# Replacements in an antibody Fv directed at YybR

The target is YybR, a putative bacterial HTH-type transcriptional regulator.

Target sequence: MKIERVLEENICECPAGLECSIEKTLEVLDGKWMFLIIRDLFDGVKRFGELKKSLEGISPKTLSVRLKELEAKGVVLRTAYPTVPPTVEYTLTEKGNSLKPIIIAMKLWGAKWG

Starting Fv, numbered sequentially along each chain: VH: QVQLQHSGGGLEQPGGSLRISCAASGFTFSSYGMSWVRQAPGKGLQWVSTITSTGGYAHYADSVRGRFTVSRDTSKNMVYLQMNSLRVEDTALYYCVKNGLLPQFWGQGTLVTVSS VL: DIQMTQSPATLSVSPGETVTLSCRASQSLYNVVAWYRHKAGQAPMILVSGASYRLSGAPARFSGSGYGTEFTLTITSLQSEDFAVYYCLQDYNKPWTFGQGTKVEVK

Computed backbone of the complex, before any changes:
Amino acid sequence: MKIERVLEENICECPAGLECSIEKTLEVLDGKWMFLIIRDLFDGVKRFGELKKSLEGISPKTLSVRLKELEAKGVVLRTAYPTVPPTVEYTLTEKGNSLKPIIIAMKLWGAKWG
Amino acid sequence: QVQLQHSGGGLEQPGGSLRISCAASGFTFSSYGMSWVRQAPGKGLQWVSTITSTGGYAHYADSVRGRFTVSRDTSKNMVYLQMNSLRVEDTALYYCVKNGLLPQFWGQGTLVTVSS
Amino acid sequence: DIQMTQSPATLSVSPGETVTLSCRASQSLYNVVAWYRHKAGQAPMILVSGASYRLSGAPARFSGSGYGTEFTLTITSLQSEDFAVYYCLQDYNKPWTFGQGTKVEVK
């Protein structure tokens, strides 16, 4: 009784932090736009307009919000250059690149079982 | 079916120029970046250049930077590699590759020979 | 750039034999490695992705394994079309880098 109730009550607070760690990963990958932005940046650096064009159907507001979320999570790096007009570029950080093994596993699982 | 069809190769002299092309079909071309990979005679595979899906960025191996230009025409589903100031070591079979994590689809290649 | 080192450089074997090819990385790649078979006059053909997943177009005699810095490709019961050059590729960081290749040739 105690063990099962503790597990249910502490799913997000497990001692090893494993299930909370999964939820942190899902915060980055949850929703189609977060995942699609990350995947689109696998090709390398892109500007806001390029991301918007390649992510058909995303609004500028939604893209801006998602990029700020990814930047705040350390997954995306925003770099501003002092050009005329100013150039802003987005790329994956080392933390963002480390998602590649996870995305490969998801793609391969879907190809096998999907 | 994804298809990547090459054209353009040939023989050129050192210092010369050549453009090679790749026609893509069977996928949404505008959604994917494209890359060039080459193989010199008796050598392994070497990445040469990548262009993003929109064409907004291009990346080059150090050995070709400043001499080669990758470009794309989304309306024609075409990728190009303009090769200027050619050197003998640029002699290779050039492959067009559809980008993706651990890329799957390659063209048959086109031969570029640089000799005096 | 991430260096990929293949061994052996050449294997001389007979049809029907089992061979194992190796690929070593200069840093951890996790599983972000693919294996290709490259026959002269043809495009490179992907056999294994994610270090160990055999793609549906690749014959069942191919299997891959490895994680981190060491990766292997095993070919059981070699067929005539398997006498070719094999490459490993990393895509963990740009640029793509390939091993120098392992040539599998008839004895």

All structures and binding outcomes here are computational predictions, and none comes from an assay.

## 1. VH S53→K + VH Y57→E

With VH S53→K + VH Y57→E applied, predicted binding is reduced relative to the starting Fv, which remains the parent. Neither Fv adopts a reliable pose, so contacts cannot explain the effect of these two charges in CDR-H2.

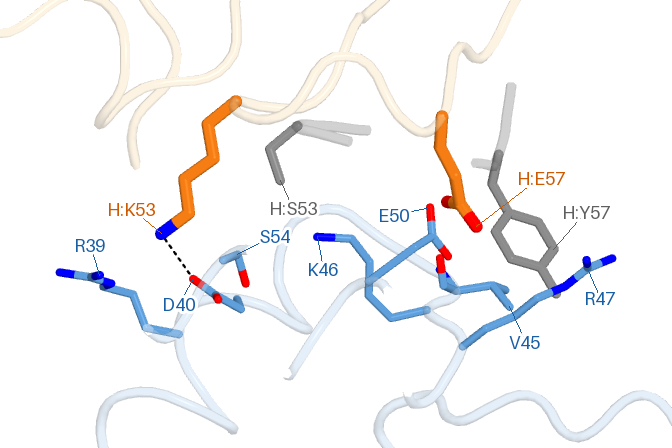
VH S53→K + VH Y57→E near target K46, R47 and E50, with old side chains gray, new ones orange and target residues blue. The close-ups each come from a single predicted structure, whose polar contacts are dashed; the description keeps to bonds found in a majority of the models.

## 2. VH P103→D + VL N31→F

Computationally, the Fv carrying VH P103→D + VL N31→F binds more favorably and becomes the parent. A defined pose emerges where there was none. In CDR-H3, VH D103 forms a salt bridge with target K107, while in CDR-L1, VL F31 packs against target P101 and I104. Charge pairing and nonpolar burial may both help anchor the Fv on this helix.

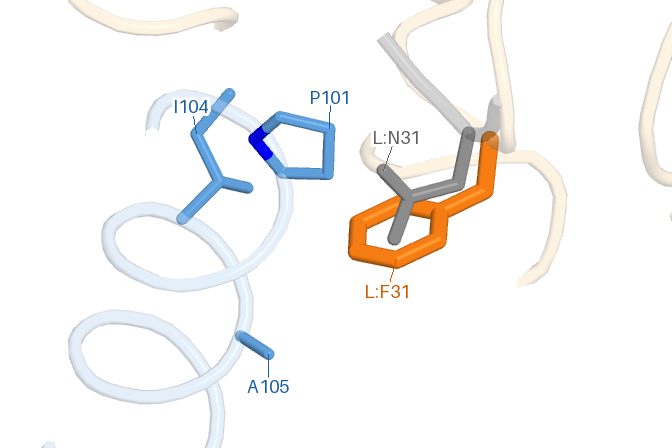
VL N31→F beside target P101, I104 and A105.

## 3. VH T54→S + VL F31→L

Given VH T54→S + VL F31→L, the model expects diminished binding, and the parent is kept. VH S54 preserves threonine's hydrogen bond and packing with target E50. VL L31 still touches target I104 but loses P101, and VH L102 trades target I104 for K107. Leucine may cover the nonpolar patch less fully than a ring does.

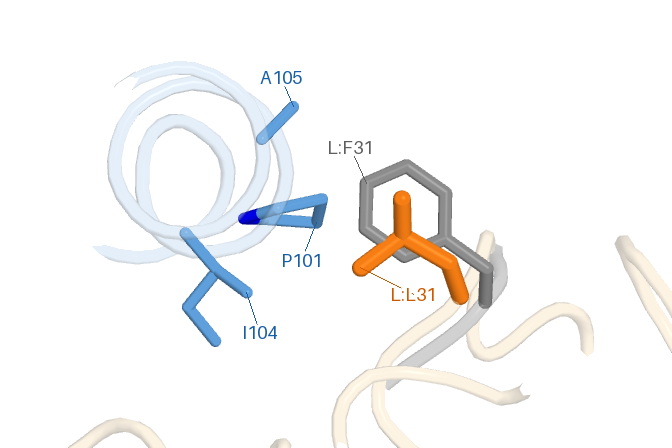
VL F31→L beside target P101, I104 and A105.

## 4. VH S53→Q + VL Y53→H

As a result of VH S53→Q + VL Y53→H, predicted affinity is lost, so the parent stands. VH S53 makes two hydrogen bonds to target D43, one through its backbone. Glutamine bonds to target K46 instead, and VH T52 loses its packing on target G44. In CDR-L2, VL H53 meets target L108 as tyrosine does, suggesting that the cost lies mainly in CDR-H2.

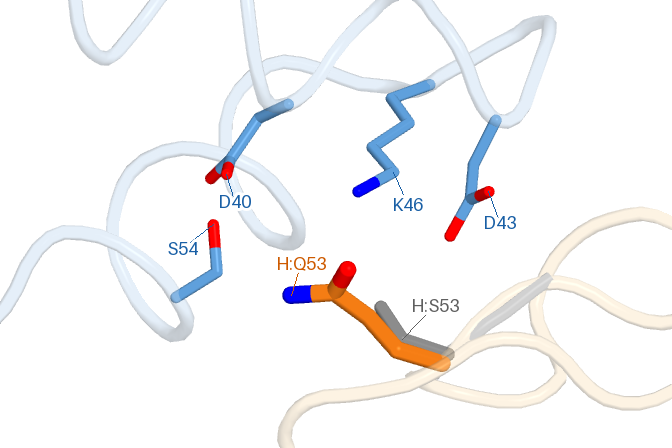
VH S53→Q among target D40, D43, K46 and S54.

## 5. VL V32→R + VL Y53→L

The VL V32→R + VL Y53→L variant's predicted affinity sinks far below the parent's, and it is discarded. In the parent, VL V32 rests on target P101 and I104, and VL Y53 on target L108. The variant has no dependable pose. A long, charged arginine probably suits valine's nonpolar site poorly, although the leucine may also contribute.

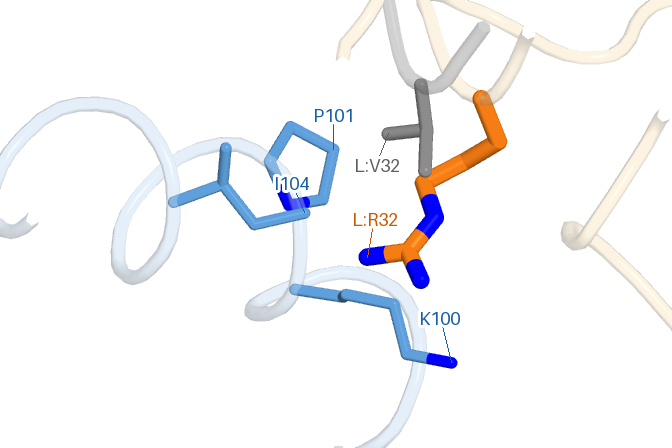
VL V32→R laid onto the parent's pose, near target K100, P101 and I104.

## 6. VL Y30→M + VL Y92→T

With VL Y30→M + VL Y92→T applied, modelled binding is reduced, and the parent is retained. Both tyrosines pack on target P101. VL Y92, in CDR-L3, also covers target S98 and makes backbone hydrogen bonds to target N97 and K100. Without these rings the pose becomes uncertain, perhaps because flat aromatic faces stack well against proline.

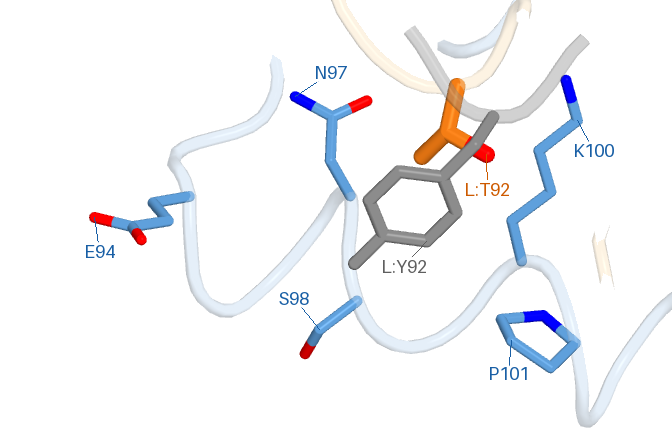
VL Y92→T near target N97, S98, K100 and P101.

## 7. VL Y53→K + VL Y92→S

Computationally, the Fv carrying VL Y53→K + VL Y92→S binds far less favorably than the parent and is dropped. No reliable pose remains. Lysine brings a charge to the position facing target L108, and serine is presumably too small to reproduce tyrosine's packing on target S98 and P101.

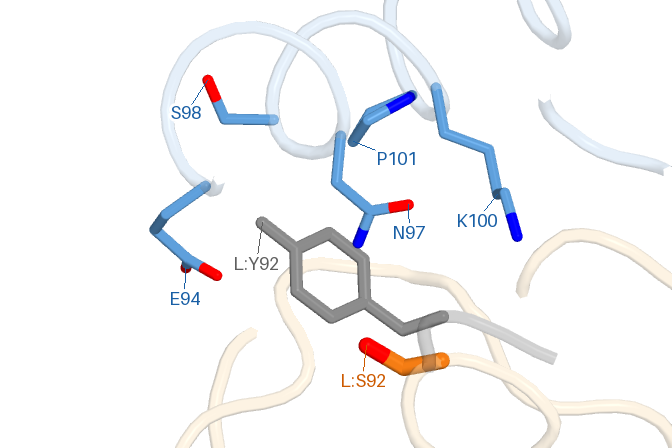
VL Y92→S laid onto the parent's pose, near target N97, S98, K100 and P101.

## 8. VH H59→Y + VL Y30→F

Given VH H59→Y + VL Y30→F, the model expects improved binding, and this design becomes the parent. VH H59 has no persistent target contact, whereas tyrosine packs on target G44 and hydrogen-bonds to the backbone of V45. VL F30 keeps target P101 and adds S98.

Elsewhere, VL K94 gains a hydrogen bond to the target D43 backbone and VH L102 packs on target K107, while VH L101 leaves target F42. Tyrosine's longer reach and phenylalanine's broader contact are both plausible contributors.

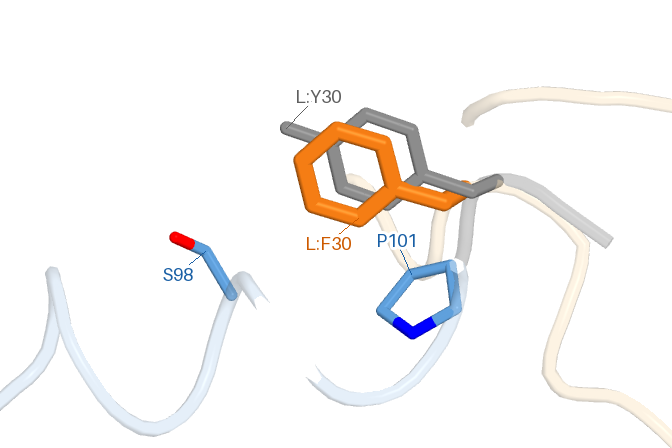
VL Y30→F beside target S98 and P101.

## 9. VH G56→N + VH Y59→D

As a result of VH G56→N + VH Y59→D, computed affinity falls, leaving the parent in place. VH N56 exchanges glycine's backbone hydrogen bond to target E50 for a side-chain bond and packing. VH D59 loses tyrosine's hold on target G44 and V45, probably because it is too short. A new hydrogen bond from VL N93 to target N97 does not compensate.

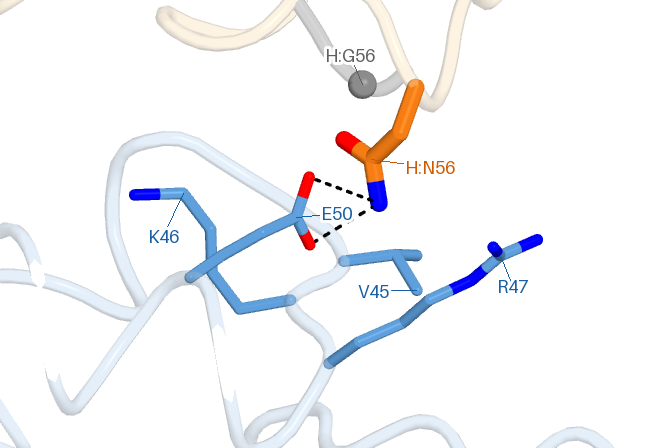
VH G56→N near target V45, K46, R47 and E50.

## 10. VL D91→Y + VL Y92→M

The VL D91→Y + VL Y92→M variant's predicted affinity drops far below that of the parent, which is kept. VL Y91 loses aspartate's backbone hydrogen bond to target K100 and only grazes target I104 and L108. VL M92 retains target K100 and P101 but loses N97 and S98.

The pose shifts, possibly to accommodate the added bulk at VL 91. VH Y59 and VH L101 gain packing, but VH T52 leaves target D43 and G44, and VH S53 loses its backbone bond to D43.

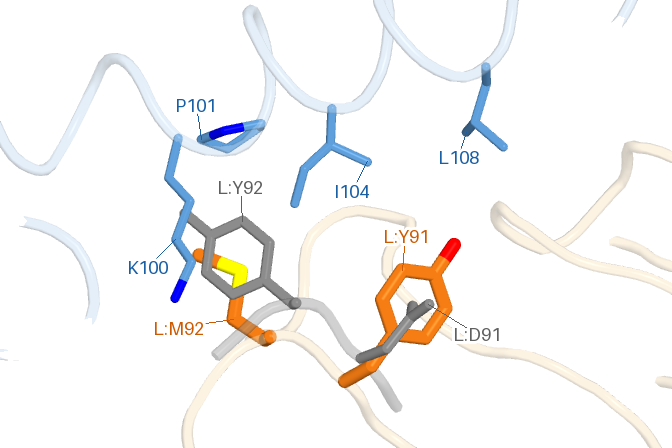
VL D91→Y + VL Y92→M near target K100, P101, I104 and L108, with the parent laid onto the new pose.

## 11. VH S53→N + VH Y57→N

With VH S53→N + VH Y57→N applied, predicted binding is greatly reduced, and the design is set aside. In the parent, VH S53 bonds to target D43, while VH Y57 lies across target V45, K46, R47 and E89 and hydrogen-bonds to E89. The variant lacks a credible pose, plausibly because both CDR-H2 anchors are disturbed together.

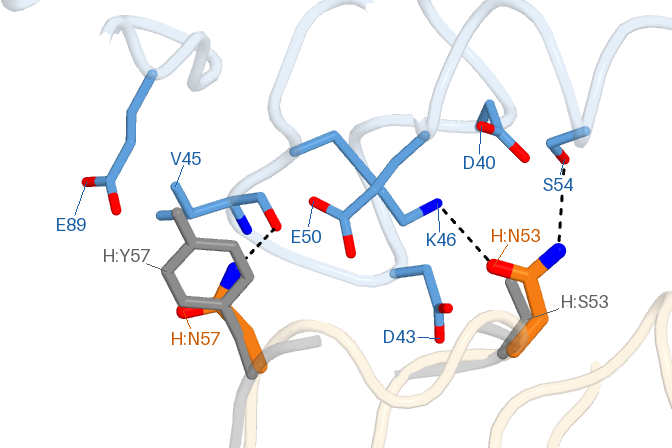
VH S53→N + VH Y57→N near target D43, V45, K46 and E89.

## 12. VH S53→G + VL Y92→H

Computationally, the Fv carrying VH S53→G + VL Y92→H binds much less favorably, so the parent stays. VH G53 keeps the backbone bond to target D43 but has no hydroxyl for the second bond. VL H92 keeps target N97, K100 and P101 but loses S98, and VL N93 gains a bond to N97. These modest changes only partly explain so large a decline.

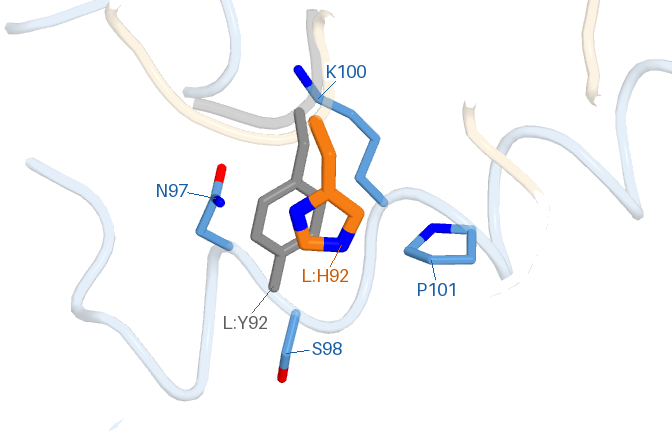
VL Y92→H beside target N97, S98, K100 and P101.

## 13. VH T54→H + VH Y57→I

Given VH T54→H + VH Y57→I, the model expects weaker binding, and neither replacement is kept. VH H54 gives up threonine's contacts with target E50 and packs on target K53 and S54. VH I57 retains target V45 and R47 but loses K46 and E89. Although VH S53 gains a bond to target K46, losing the hydroxyl bonds to two glutamates probably costs more.

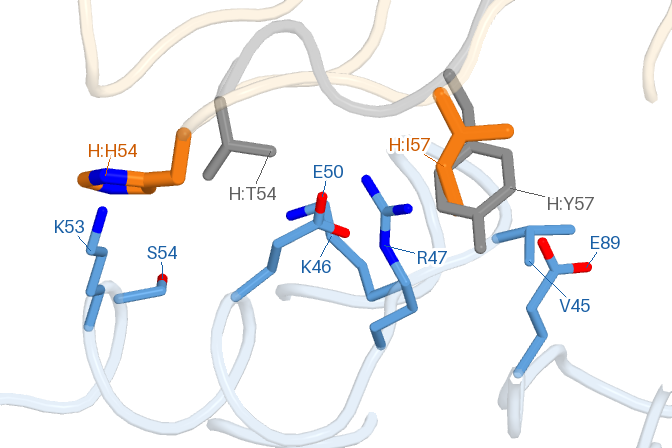
VH T54→H + VH Y57→I near target V45, R47, E50, K53 and E89.

## 14. VH S53→I + VL Y92→D

As a result of VH S53→I + VL Y92→D, much predicted affinity is lost, and the parent is unchanged. The pose is no longer well defined. Isoleucine's side chain cannot hydrogen-bond to target D43, and aspartate offers a charge where tyrosine packs on target S98 and P101. Either mismatch could be responsible.

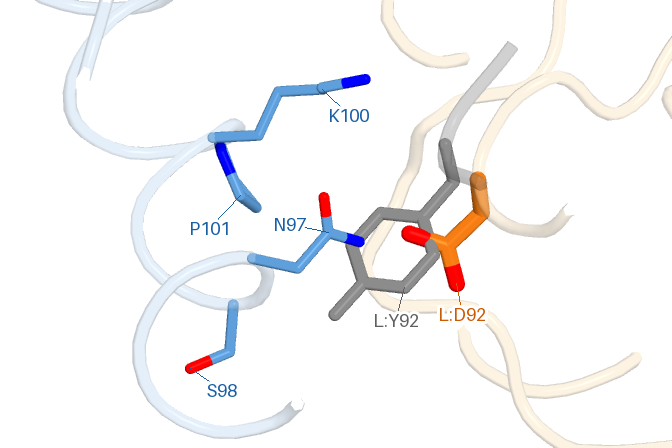
VL Y92→D laid onto the parent's pose, near target N97, S98, K100 and P101.

## 15. VL V32→R + VL Y92→I

The VL V32→R + VL Y92→I variant's modelled affinity falls far below the parent's, and it is not carried forward. As in design 5, an Fv with arginine in place of the valine facing target P101 and I104 has no reliable pose. Isoleucine is nonpolar but may not match tyrosine's flat contact with target S98 and P101.

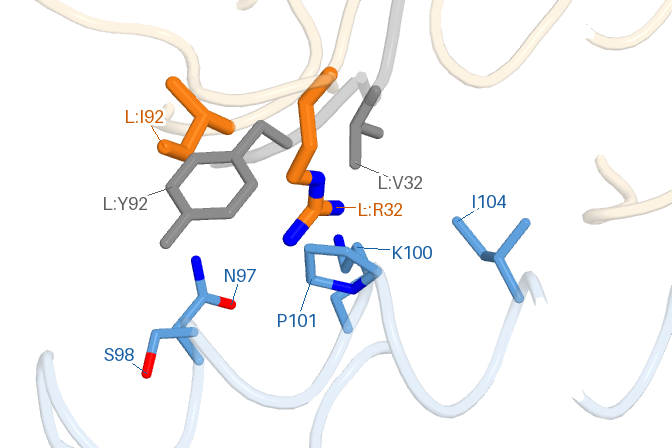
VL V32→R + VL Y92→I laid onto the parent's pose, near target S98, K100, P101 and I104.

## 16. VH L102→N + VH Q104→H

With VH L102→N + VH Q104→H applied, predicted binding is enhanced, and this design becomes the parent. VH L102 packs on target I104, K107 and L108, whereas asparagine merely brushes I104. Neither residue at VH 104 makes a lasting target contact.

The new contacts lie elsewhere. VH D103 re-forms its salt bridge with target K107, VH L101 regains target F42, and VH Y57 hydrogen-bonds to target R47. The replacements may therefore act indirectly, by letting CDR-H3 settle more favorably.

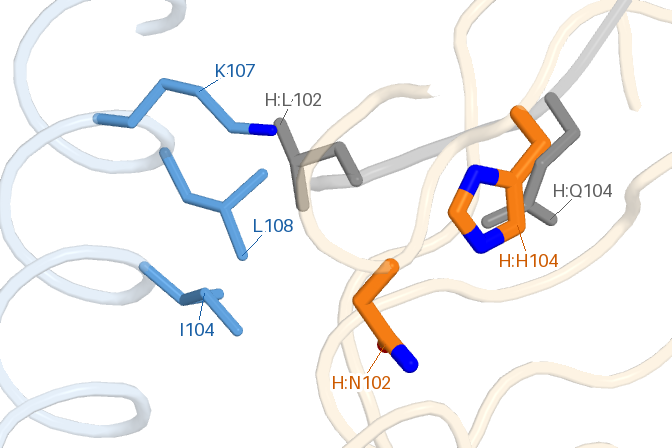
VH L102→N + VH Q104→H near target I104, K107 and L108.

## 17. VH S53→D + VH G56→S

Computationally, the Fv carrying VH S53→D + VH G56→S binds less favorably, and the parent is retained. VH D53 keeps the backbone bond to target D43 and gains a salt bridge with target K46 and a hydrogen bond to target S54. However, it loses serine's second bond to D43 and sits near the like charges of target D40 and D43, so repulsion may outweigh the gains. VH S56 bonds to target E50 through its side chain, replacing glycine's backbone bond.

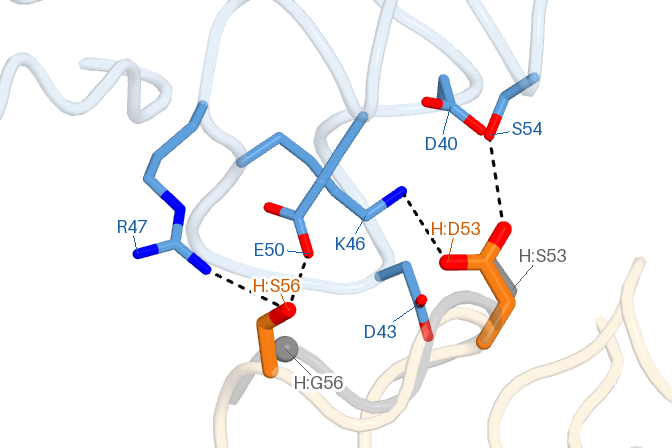
VH S53→D + VH G56→S near target D40, D43, K46, E50 and S54.

## Final design and interface preferences

Design 16 is the best overall, combining VH H59→Y + VH L102→N + VH P103→D + VH Q104→H + VL Y30→F + VL N31→F. It is predicted to bind far better than the starting Fv, with a moderately confident interface.

Final sequence: VH: QVQLQHSGGGLEQPGGSLRISCAASGFTFSSYGMSWVRQAPGKGLQWVSTITSTGGYAYYADSVRGRFTVSRDTSKNMVYLQMNSLRVEDTALYYCVKNGLNDHFWGQGTLVTVSS VL: DIQMTQSPATLSVSPGETVTLSCRASQSLFFVVAWYRHKAGQAPMILVSGASYRLSGAPARFSGSGYGTEFTLTITSLQSEDFAVYYCLQDYNKPWTFGQGTKVEVK

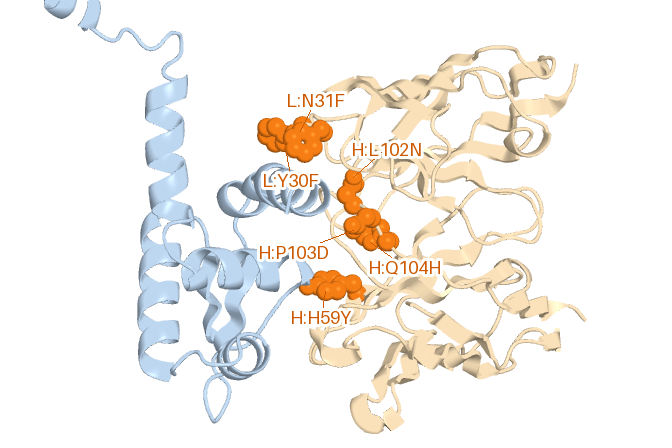
The final complex, with the target pale blue, the Fv pale orange and side chains that differ from the start as orange spheres.

Because replacements come in pairs, the preference at any single position is an inference. Along the target helix from N97 to K112, the predictions favor aromatic rings at VL 30, 31 and 92 around target P101, a compact nonpolar VL V32 against target I104, and VL Y53 over target L108. Backbone hydrogen bonds from VL D91 and VL Y92 to target K100 support this packing, while VH L101 and the acidic VH D103 engage target K107.

From target D43 to E50, the predictions favor hydroxyl-bearing side chains in CDR-H2. Small VH S53 bonds to target D43 and VH T54 to target E50, which also meets the VH G56 backbone. VH Y57 reaches target R47 and E89, and VH Y59 reaches the target V45 backbone.

The predictions argue against arginine at VL 32, bulk at VL 91, an acid beside target D40 and D43, and giving up VH S53, VH Y57 or VL Y92.